# Antibody side chains against a Streptomyces WGR domain protein

The target is a WGR domain-containing protein from Streptomyces.

Target sequence: MKLLVEIEGQTHPLNRVFWVRYAPSGCAVGSLMGEHAASPEQAHKEFTSRQRDRERELRQGYRHELVTKEQWQTTVRPCFTGNCEHAAAA

Starting antibody Fv, numbered sequentially along each chain: VH: EVQLVQSGAEVKKPGSSVKVSCKASGGIFENYAISWVRQAPGQGLEWMGVIIPIVKFTNYAQKFQGRVTITADESTSTAYMELSSLRSEDTAVYYCARRKIKVIDKLKIDYWGQGTLVTVSS VL: NFMLTQPHSVSESPGKTVTISCTRSSGSIGSNDVQWYQQRPGSAPTTVIYDNSKRFSGVPDRFSGSIDSSSNSASLTISGLKTEDEADYYCQSYDSQEFIMVFGGGTKLTVL

Predicted starting complex, target first:
Amino acid sequence: MKLLVEIEGQTHPLNRVFWVRYAPSGCAVGSLMGEHAASPEQAHKEFTSRQRDRERELRQGYRHELVTKEQWQTTVRPCFTGNCEHAAAA
Amino acid sequence: EVQLVQSGAEVKKPGSSVKVSCKASGGIFENYAISWVRQAPGQGLEWMGVIIPIVKFTNYAQKFQGRVTITADESTSTAYMELSSLRSEDTAVYYCARRKIKVIDKLKIDYWGQGTLVTVSS
Amino acid sequence: NFMLTQPHSVSESPGKTVTISCTRSSGSIGSNDVQWYQQRPGSAPTTVIYDNSKRFSGVPDRFSGSIDSSSNSASLTISGLKTEDEADYYCQSYDSQEFIMVFGGGTKLTVL
Repeated sequence: MKLLVEIEGQTHPLNRVFWVRYAPSGCAVGSLMGEHAASPEQAHKEFTSRQRDRERELRQGYRHELVTKEQWQTTVRPCFTGNCEHAAAA
Repeated sequence: EVQLVQSGAEVKKPGSSVKVSCKASGGIFENYAISWVRQAPGQGLEWMGVIIPIVKFTNYAQKFQGRVTITADESTSTAYMELSSLRSEDTAVYYCARRKIKVIDKLKIDYWGQGTLVTVSS
Repeated sequence: NFMLTQPHSVSESPGKTVTISCTRSSGSIGSNDVQWYQQRPGSAPTTVIYDNSKRFSGVPDRFSGSIDSSSNSASLTISGLKTEDEADYYCQSYDSQEFIMVFGGGTKLTVL
């Protein structure tokens, strides 16, 4: 069975999209293959196993969002290569 | 069974380049991260870089930035590592190593290739 | 970036227990999972421990891994030492923000 998700009005299989963990600054600081979580909460658990730590991170402004492969390559990759502007805005 | 089969040993002169191949079998190639790790004689393991084909992402250790290029050919399930401007200090066994991806930024190794000896004679 | 420091060598007799340490220079040892690799002489490395304490497929249960936040270190423990355990052992972690892999310097285990 293939699970589907909608991103920007288009439907994608979960195995063709990516969860991205964003720090409060907006910088991408983690990424997970889409098929390993069906919700932001499940994706958060994959990065942070303890509930009290997840609750703290939500208060701090951490977010977990789905992106397409193209969005990963254009908006996420710069953060992983040190070529983003987020470190200066933190 | 998962296998990583690397190209054969090479002898190179200083200033030249070497390109080592790593053919993967088992599973879907796109779902793996491929790292390259080298080991000079009598020395420890040294990470060179990684490629993650599904997101067309590569990253290199700072030491090799500008000299190393890691590529992948998904149609042949083969990764390549090319090291240019070779010096005698580049004499080492070069390993490819792979991991099935779950969390993309968690770099680790499940399986290792057999290694490729590259000798750079001065 | 951080470094992982291992003792250069350790030795112990067959049947005994040895622990190989792996100390992280900056940041918490718990922030990034620790892996352990075994390399017998003349061979490619093989994965022994992943995610701090999980044994890789086929690895005997006399191999165990742990981390300790107070010393900021990881440990590989091998009980019931056998002569076949004589090898180099490497710890490894990663920096997920820099997207790099970090190896310890390696520990030569001699079984006397």

All structures and binding outcomes here are computed predictions, not laboratory measurements.

## Round 1

Heavy-chain Asn31Leu and Ile101Trp alter neighbours of target Met33, which Asn31 grazes and Ile101 rests against. The variant's predicted affinity is lower than that of the start, which remains the working design. No reliable binding pose emerges, so contacts cannot explain the loss.

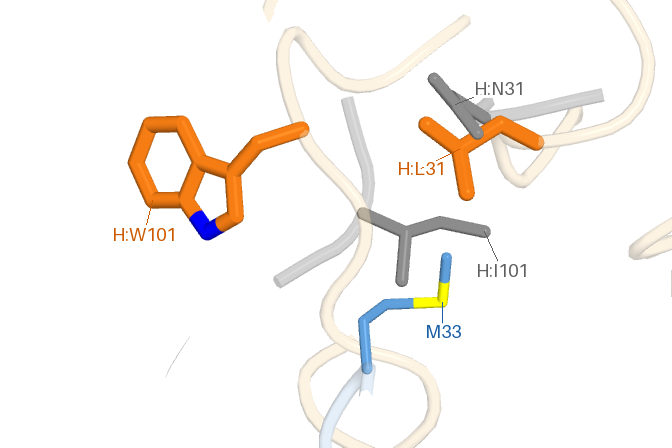
Heavy-chain Asn31Leu and Ile101Trp, laid onto the earlier pose beside target Met33, with old side chains gray, new ones orange and target residues blue. The close-ups each come from a single predicted structure, whose polar contacts are dashed; the description keeps to bonds found in a majority of the models.

## Round 2

Heavy-chain Val55Trp and Phe57Asn change CDR-H2. Val55 contacts target Phe18 and Trp72, while Phe57 lies against target Trp72, Arg77, Phe80 and Thr81. The pair is predicted to perform worse than the working design. Its placement is uncertain; crowding at position 55 or lost aromatic surface at 57 could be responsible.

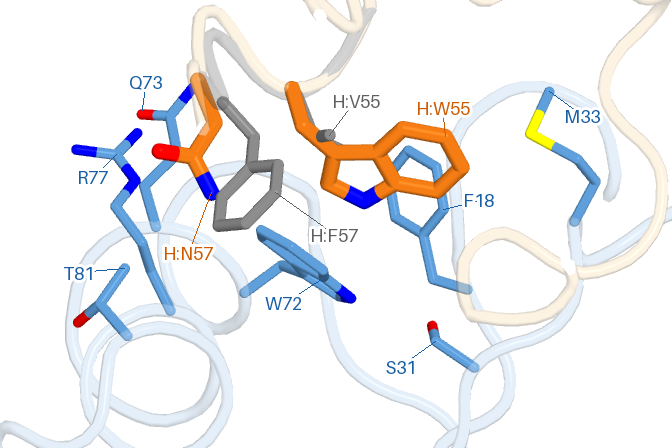
Heavy-chain Val55Trp and Phe57Asn, laid onto the earlier pose near target Phe18, Trp72 and Arg77.

## Round 3

Light-chain Phe99Leu removes a CDR-L3 ring that meets target Phe80. The modelled affinity trails that of the working design. No dependable pose results, but a shorter, branched side chain may reach the target ring poorly.

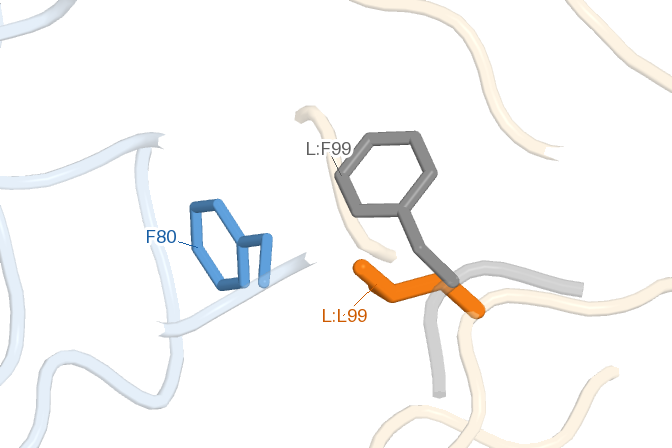
Light-chain Phe99Leu beside target Phe80.

## Round 4

Light-chain Ser96Trp enlarges a CDR-L3 residue with no lasting target contact. Predicted affinity falls below that of the working design. The complex is unresolved, though the bulky indole might disturb the loop.

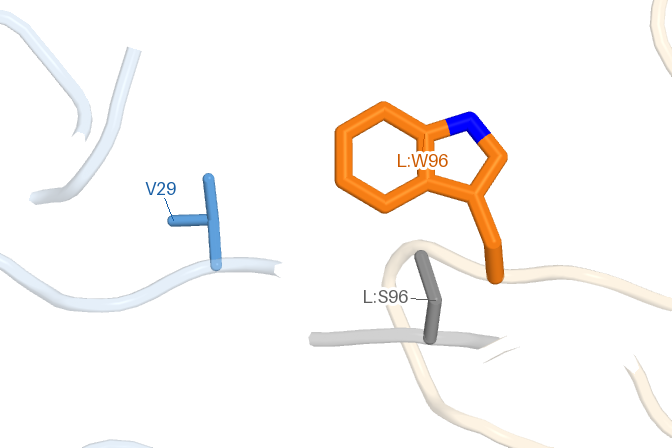
Light-chain Ser96Trp with target Val29.

## Round 5

Heavy-chain Lys102Asn accompanies light-chain Gln97Leu. Lys102, in CDR-H3, forms a salt bridge with target Glu46, touches target His36 and pairs backbones with target Met33; Gln97 only brushes target Val29 and Phe80. The variant is predicted to bind worse than the working design. Losing the charge pair is a plausible cause, but the pose is uncertain and neither replacement is isolated.

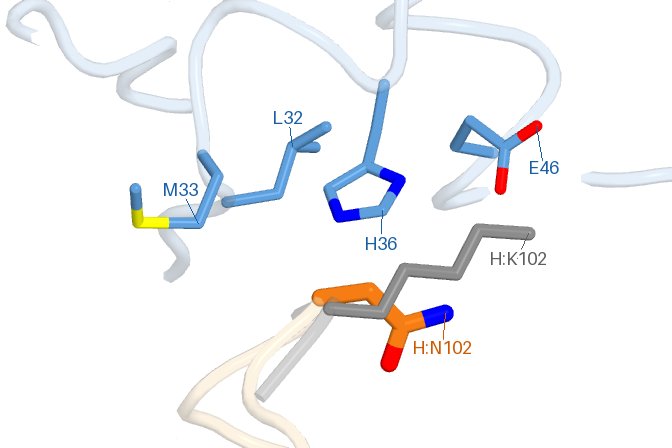
Heavy-chain Lys102Asn with target Met33, His36 and Glu46.

## Round 6

Heavy-chain Val55Ser and Ile104Val shrink residues that both touch target Phe18. Ile104 also lies on target strand residues Ser31 and Met33. The computed affinity trails that of the working design. No trustworthy geometry is available, although trimming nonpolar carbon may leave this patch underfilled.

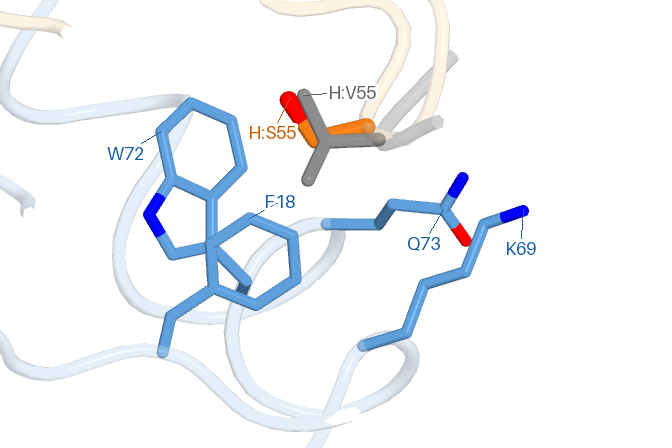
Heavy-chain Val55Ser near target Phe18 and Trp72.

## Round 7

Heavy-chain Val103Met lengthens a CDR-H3 side chain touching target Phe47. Predicted affinity is higher, and the variant becomes the working design.

Met103 keeps that contact and adds target Leu32 and Glu46, suggesting that its flexible chain better fills the space between strand and helix. Nearby, heavy-chain Lys102 gains contact with target Leu32, and heavy-chain Ile104 with target Trp72. These gains apparently outweigh the loss of a salt bridge between heavy-chain Glu30 and target Lys69.

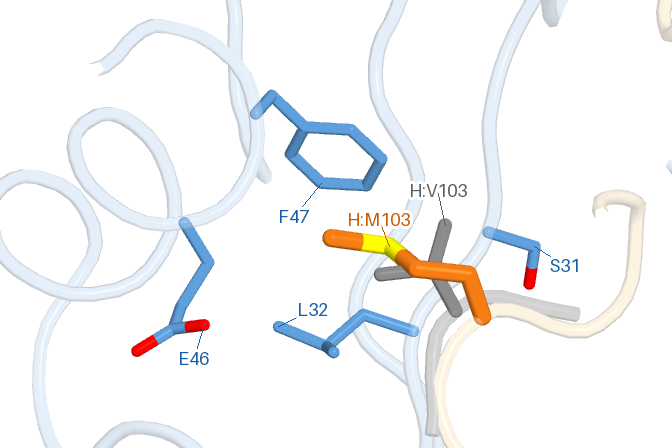
Heavy-chain Val103Met among target Leu32, Glu46 and Phe47.

## Round 8

Heavy-chain Val55Trp and Ile104Tyr replace aliphatic residues that both meet target Phe18 and Trp72. The variant is predicted to perform far worse than the working design. It cannot be placed reliably; the large rings probably overfill a shared space.

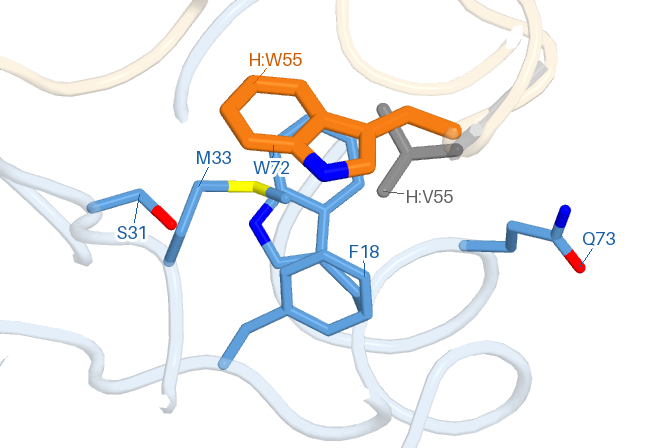
Heavy-chain Val55Trp, laid onto the earlier pose near target Phe18, Met33 and Trp72.

## Round 9

Heavy-chain Ile101Trp and Lys102Val replace the isoleucine on target Met33 and the lysine paired with target Glu46. The expected affinity trails that of the working design.

Trp101 spreads onto target Phe18 and Ser31, while heavy-chain Ile104 loses target Phe18 and Met33. Val102 keeps the backbone hydrogen bond but cannot form the salt bridge, and heavy-chain Asp105 loses its bond to target Ser31. The indole seems to displace existing packing, though either replacement could carry the cost.

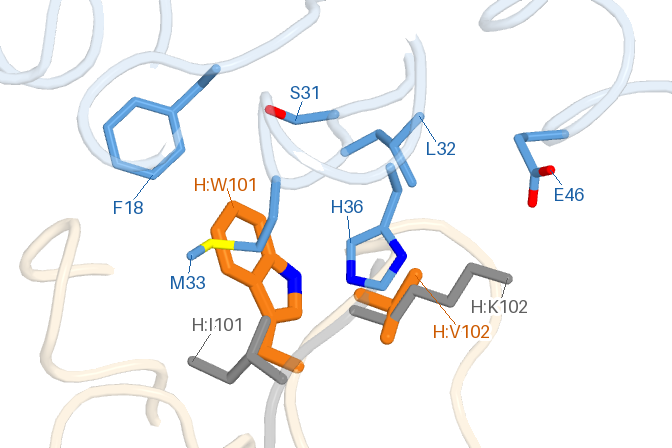
Heavy-chain Ile101Trp and Lys102Val with target Phe18, Met33 and Glu46.

## Round 10

Light-chain Gln97Arg and Glu98Gly alter CDR-L3, where Gln97 skims target Val29 and Phe80 and Glu98 has no stable partner. Predicted affinity is far higher, and both replacements enter the working design.

Arg97 only grazes target Cys79 and Phe80, and Gly98 just reaches the latter, so contacts do not explain the large gain. A more positive charge or glycine's backbone freedom may contribute.

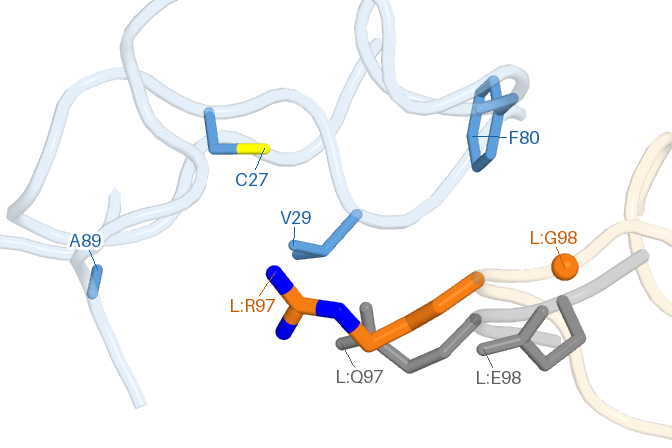
Light-chain Gln97Arg and Glu98Gly near target Val29 and Phe80.

## Round 11

Heavy-chain Lys56Asp reverses a positive charge close to target Lys69, at a residue with a backbone hydrogen bond to target Arg77. The variant is predicted to perform on par with the working design and is not retained. Asp56 forms a salt bridge with target Lys69, which loses its bond to the heavy-chain Ile54 backbone. The effects may cancel.

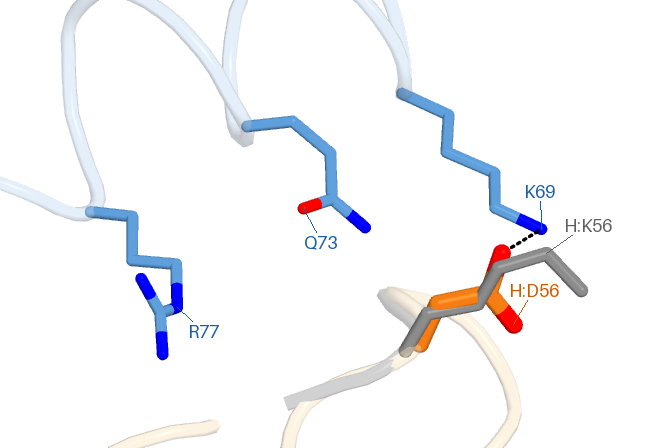
Heavy-chain Lys56Asp with target Lys69, Gln73 and Arg77.

## Round 12

Heavy-chain Val55Gln puts an amide where valine meets target Phe18 and Trp72. The modelled affinity falls far short of the working design's. Gln55 keeps those contacts, but heavy-chain Ile54 loses target Phe18. A longer polar group probably suits this aromatic surface poorly, shedding water at a cost and unsettling its neighbour.

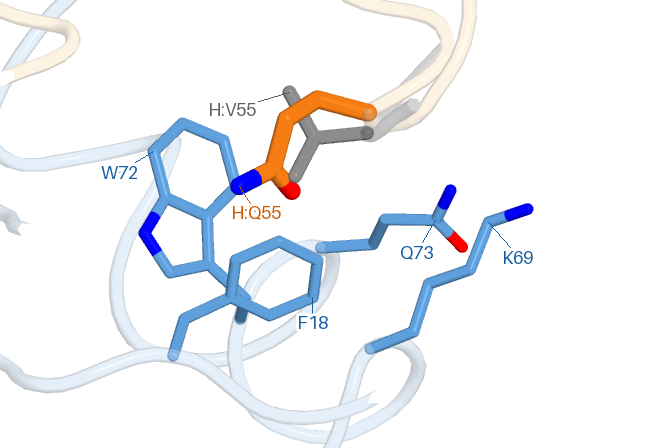
Heavy-chain Val55Gln near target Phe18, Trp72 and Gln73.

## Round 13

Heavy-chain Ile54Thr and Asp105Arg come together. Ile54 covers target Phe18 and Met33; Asp105 touches target Gly30 and Phe80 and hydrogen-bonds to the target Ser31 backbone. Predicted affinity is far lower than the working design's.

Thr54 loses target Met33, and Arg105 bonds to the backbone at target Val29 instead. Reduced nonpolar cover, altered strand recognition or both may be responsible.

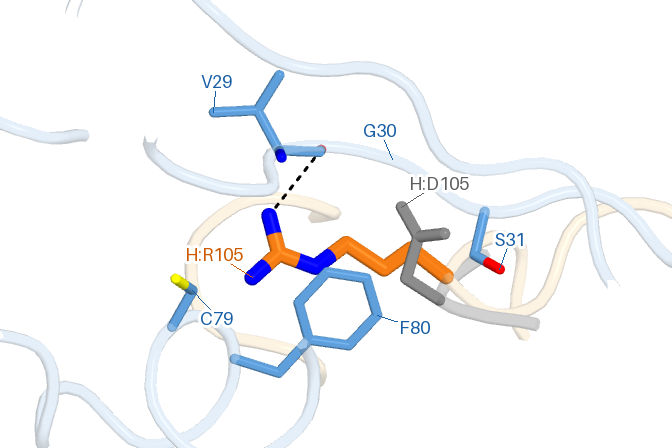
Heavy-chain Asp105Arg with target Val29, Ser31 and Phe80.

## Round 14

Heavy-chain Met103Tyr and light-chain Phe99Met change, respectively, the residue against target Leu32, Glu46 and Phe47 and the one against target Phe80. The pair is predicted to perform better and becomes the working design.

Tyr103 preserves the packing and hydrogen-bonds to the side chain and backbone of target Glu46. Met99 still meets target Phe80, and heavy-chain Lys56 gains contact with target Gln73. Tyrosine's combination of ring and hydroxyl is an attractive explanation, but the replacements' contributions cannot be separated.

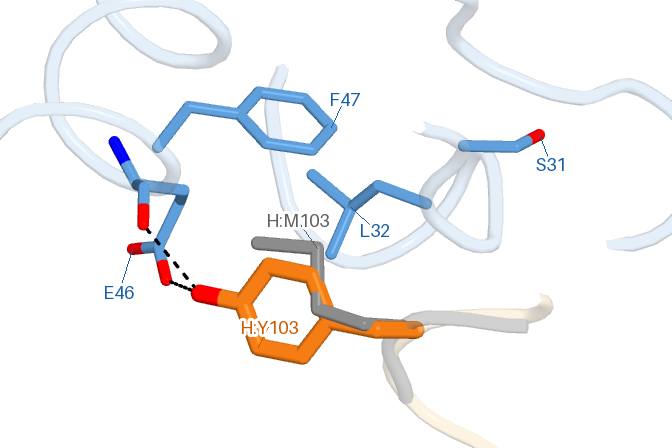
Heavy-chain Met103Tyr among target Leu32, Glu46 and Phe47.

## Round 15

Light-chain Gly98Tyr replaces a glycine whose backbone now hydrogen-bonds to that of target Phe80. The computed affinity roughly equals that of the working design, which stays. Tyr98 makes only glancing contact there, suggesting that neither glycine nor its bond is essential.

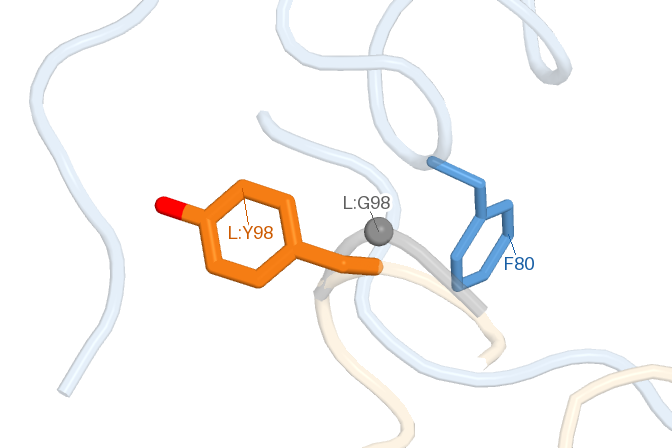
Light-chain Gly98Tyr beside target Phe80.

## Round 16

Heavy-chain Asp105Pro removes the carboxylate bonded to the target Ser31 backbone. Predicted affinity is far lower than the working design's.

Pro105 retains only target Phe80, and heavy-chain Ile104 trades packing against target Ser31 for a backbone hydrogen bond. Proline's side chain cannot replace aspartate's bond, and its rigidity may also distort CDR-H3.

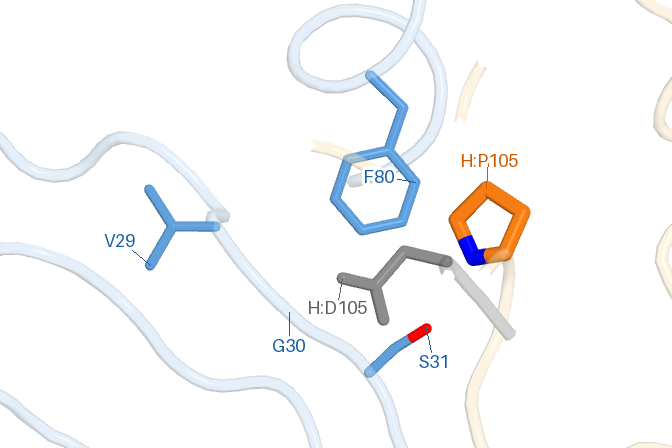
Heavy-chain Asp105Pro with target Gly30, Ser31 and Phe80.

## Round 17

Heavy-chain Tyr103Arg and light-chain Gly98Arg replace the hydrogen-bond partners of target Glu46 and Phe80, respectively. The variant is predicted to perform about as well as the working design and is not adopted.

Arg103 keeps target Leu32, Phe47 and the bond to the Glu46 backbone, so its long chain may substitute for the ring. Arg98 only skims the surface around target Phe80. Heavy-chain Asp105 loses its bond to target Ser31, perhaps offset by new packing elsewhere, including heavy-chain Phe57 against target Phe80.

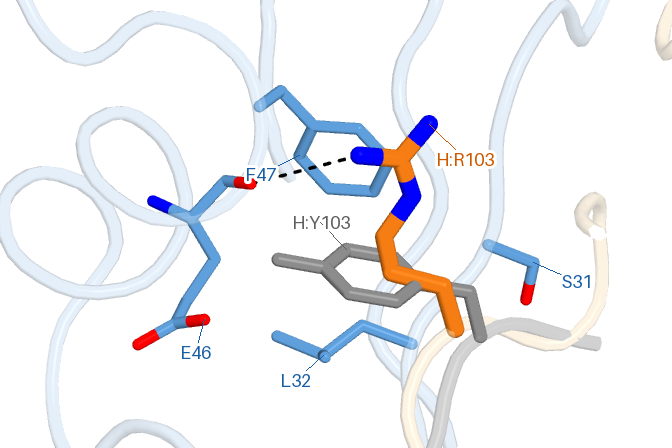
Heavy-chain Tyr103Arg among target Leu32, Glu46 and Phe47.

## Round 18

Heavy-chain Lys56His changes a residue lying against target Lys69 and Gln73. The expected affinity about matches that of the working design, which is kept. His56 hydrogen-bonds to both, but such bonds may merely replace those made with water.

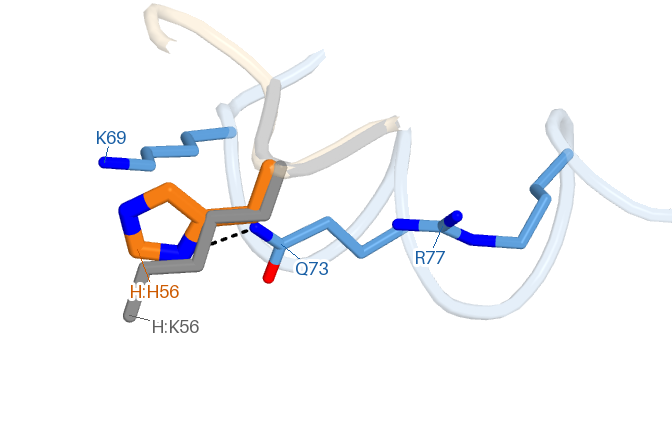
Heavy-chain Lys56His with target Lys69, Gln73 and Arg77.

## What the target wants from a binder

The best design overall comes from round 14. It carries heavy-chain Val103Tyr and light-chain Gln97Arg, Glu98Gly and Phe99Met, has a confidently modelled interface, and is predicted to bind far better than the start.

Final sequences: VH: EVQLVQSGAEVKKPGSSVKVSCKASGGIFENYAISWVRQAPGQGLEWMGVIIPIVKFTNYAQKFQGRVTITADESTSTAYMELSSLRSEDTAVYYCARRKIKYIDKLKIDYWGQGTLVTVSS VL: NFMLTQPHSVSESPGKTVTISCTRSSGSIGSNDVQWYQQRPGSAPTTVIYDNSKRFSGVPDRFSGSIDSSSNSASLTISGLKTEDEADYYCQSYDSRGMIMVFGGGTKLTVL

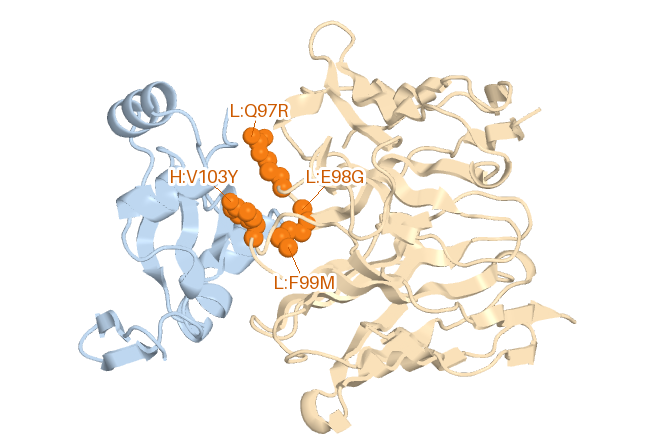
The final complex, with the target pale blue, the binder pale orange and side chains that differ from the start as orange spheres.

The predictions favor aliphatic heavy-chain residues over target Phe18, Met33 and Trp72: Ile54, Val55, Ile101 and Ile104, with aromatic Phe57 alongside. Of these, only Val55 is tested alone. Heavy-chain position 103 suits a long or aromatic side chain reaching target Leu32, Glu46 and Phe47. Heavy-chain Lys102 and Asp105 supply the favored polar contacts to target Glu46 and Ser31.

In the light chain, the predictions favor the Arg97 and Gly98 combination, with phenylalanine or methionine at 99 against target Phe80. Light-chain 98 and heavy-chain 56 tolerate varied chemistry.

The predictions argue against bulky or polar residues on the hydrophobic patch, proline at heavy-chain 105, tryptophan at light-chain 96 and leucine at light-chain 99.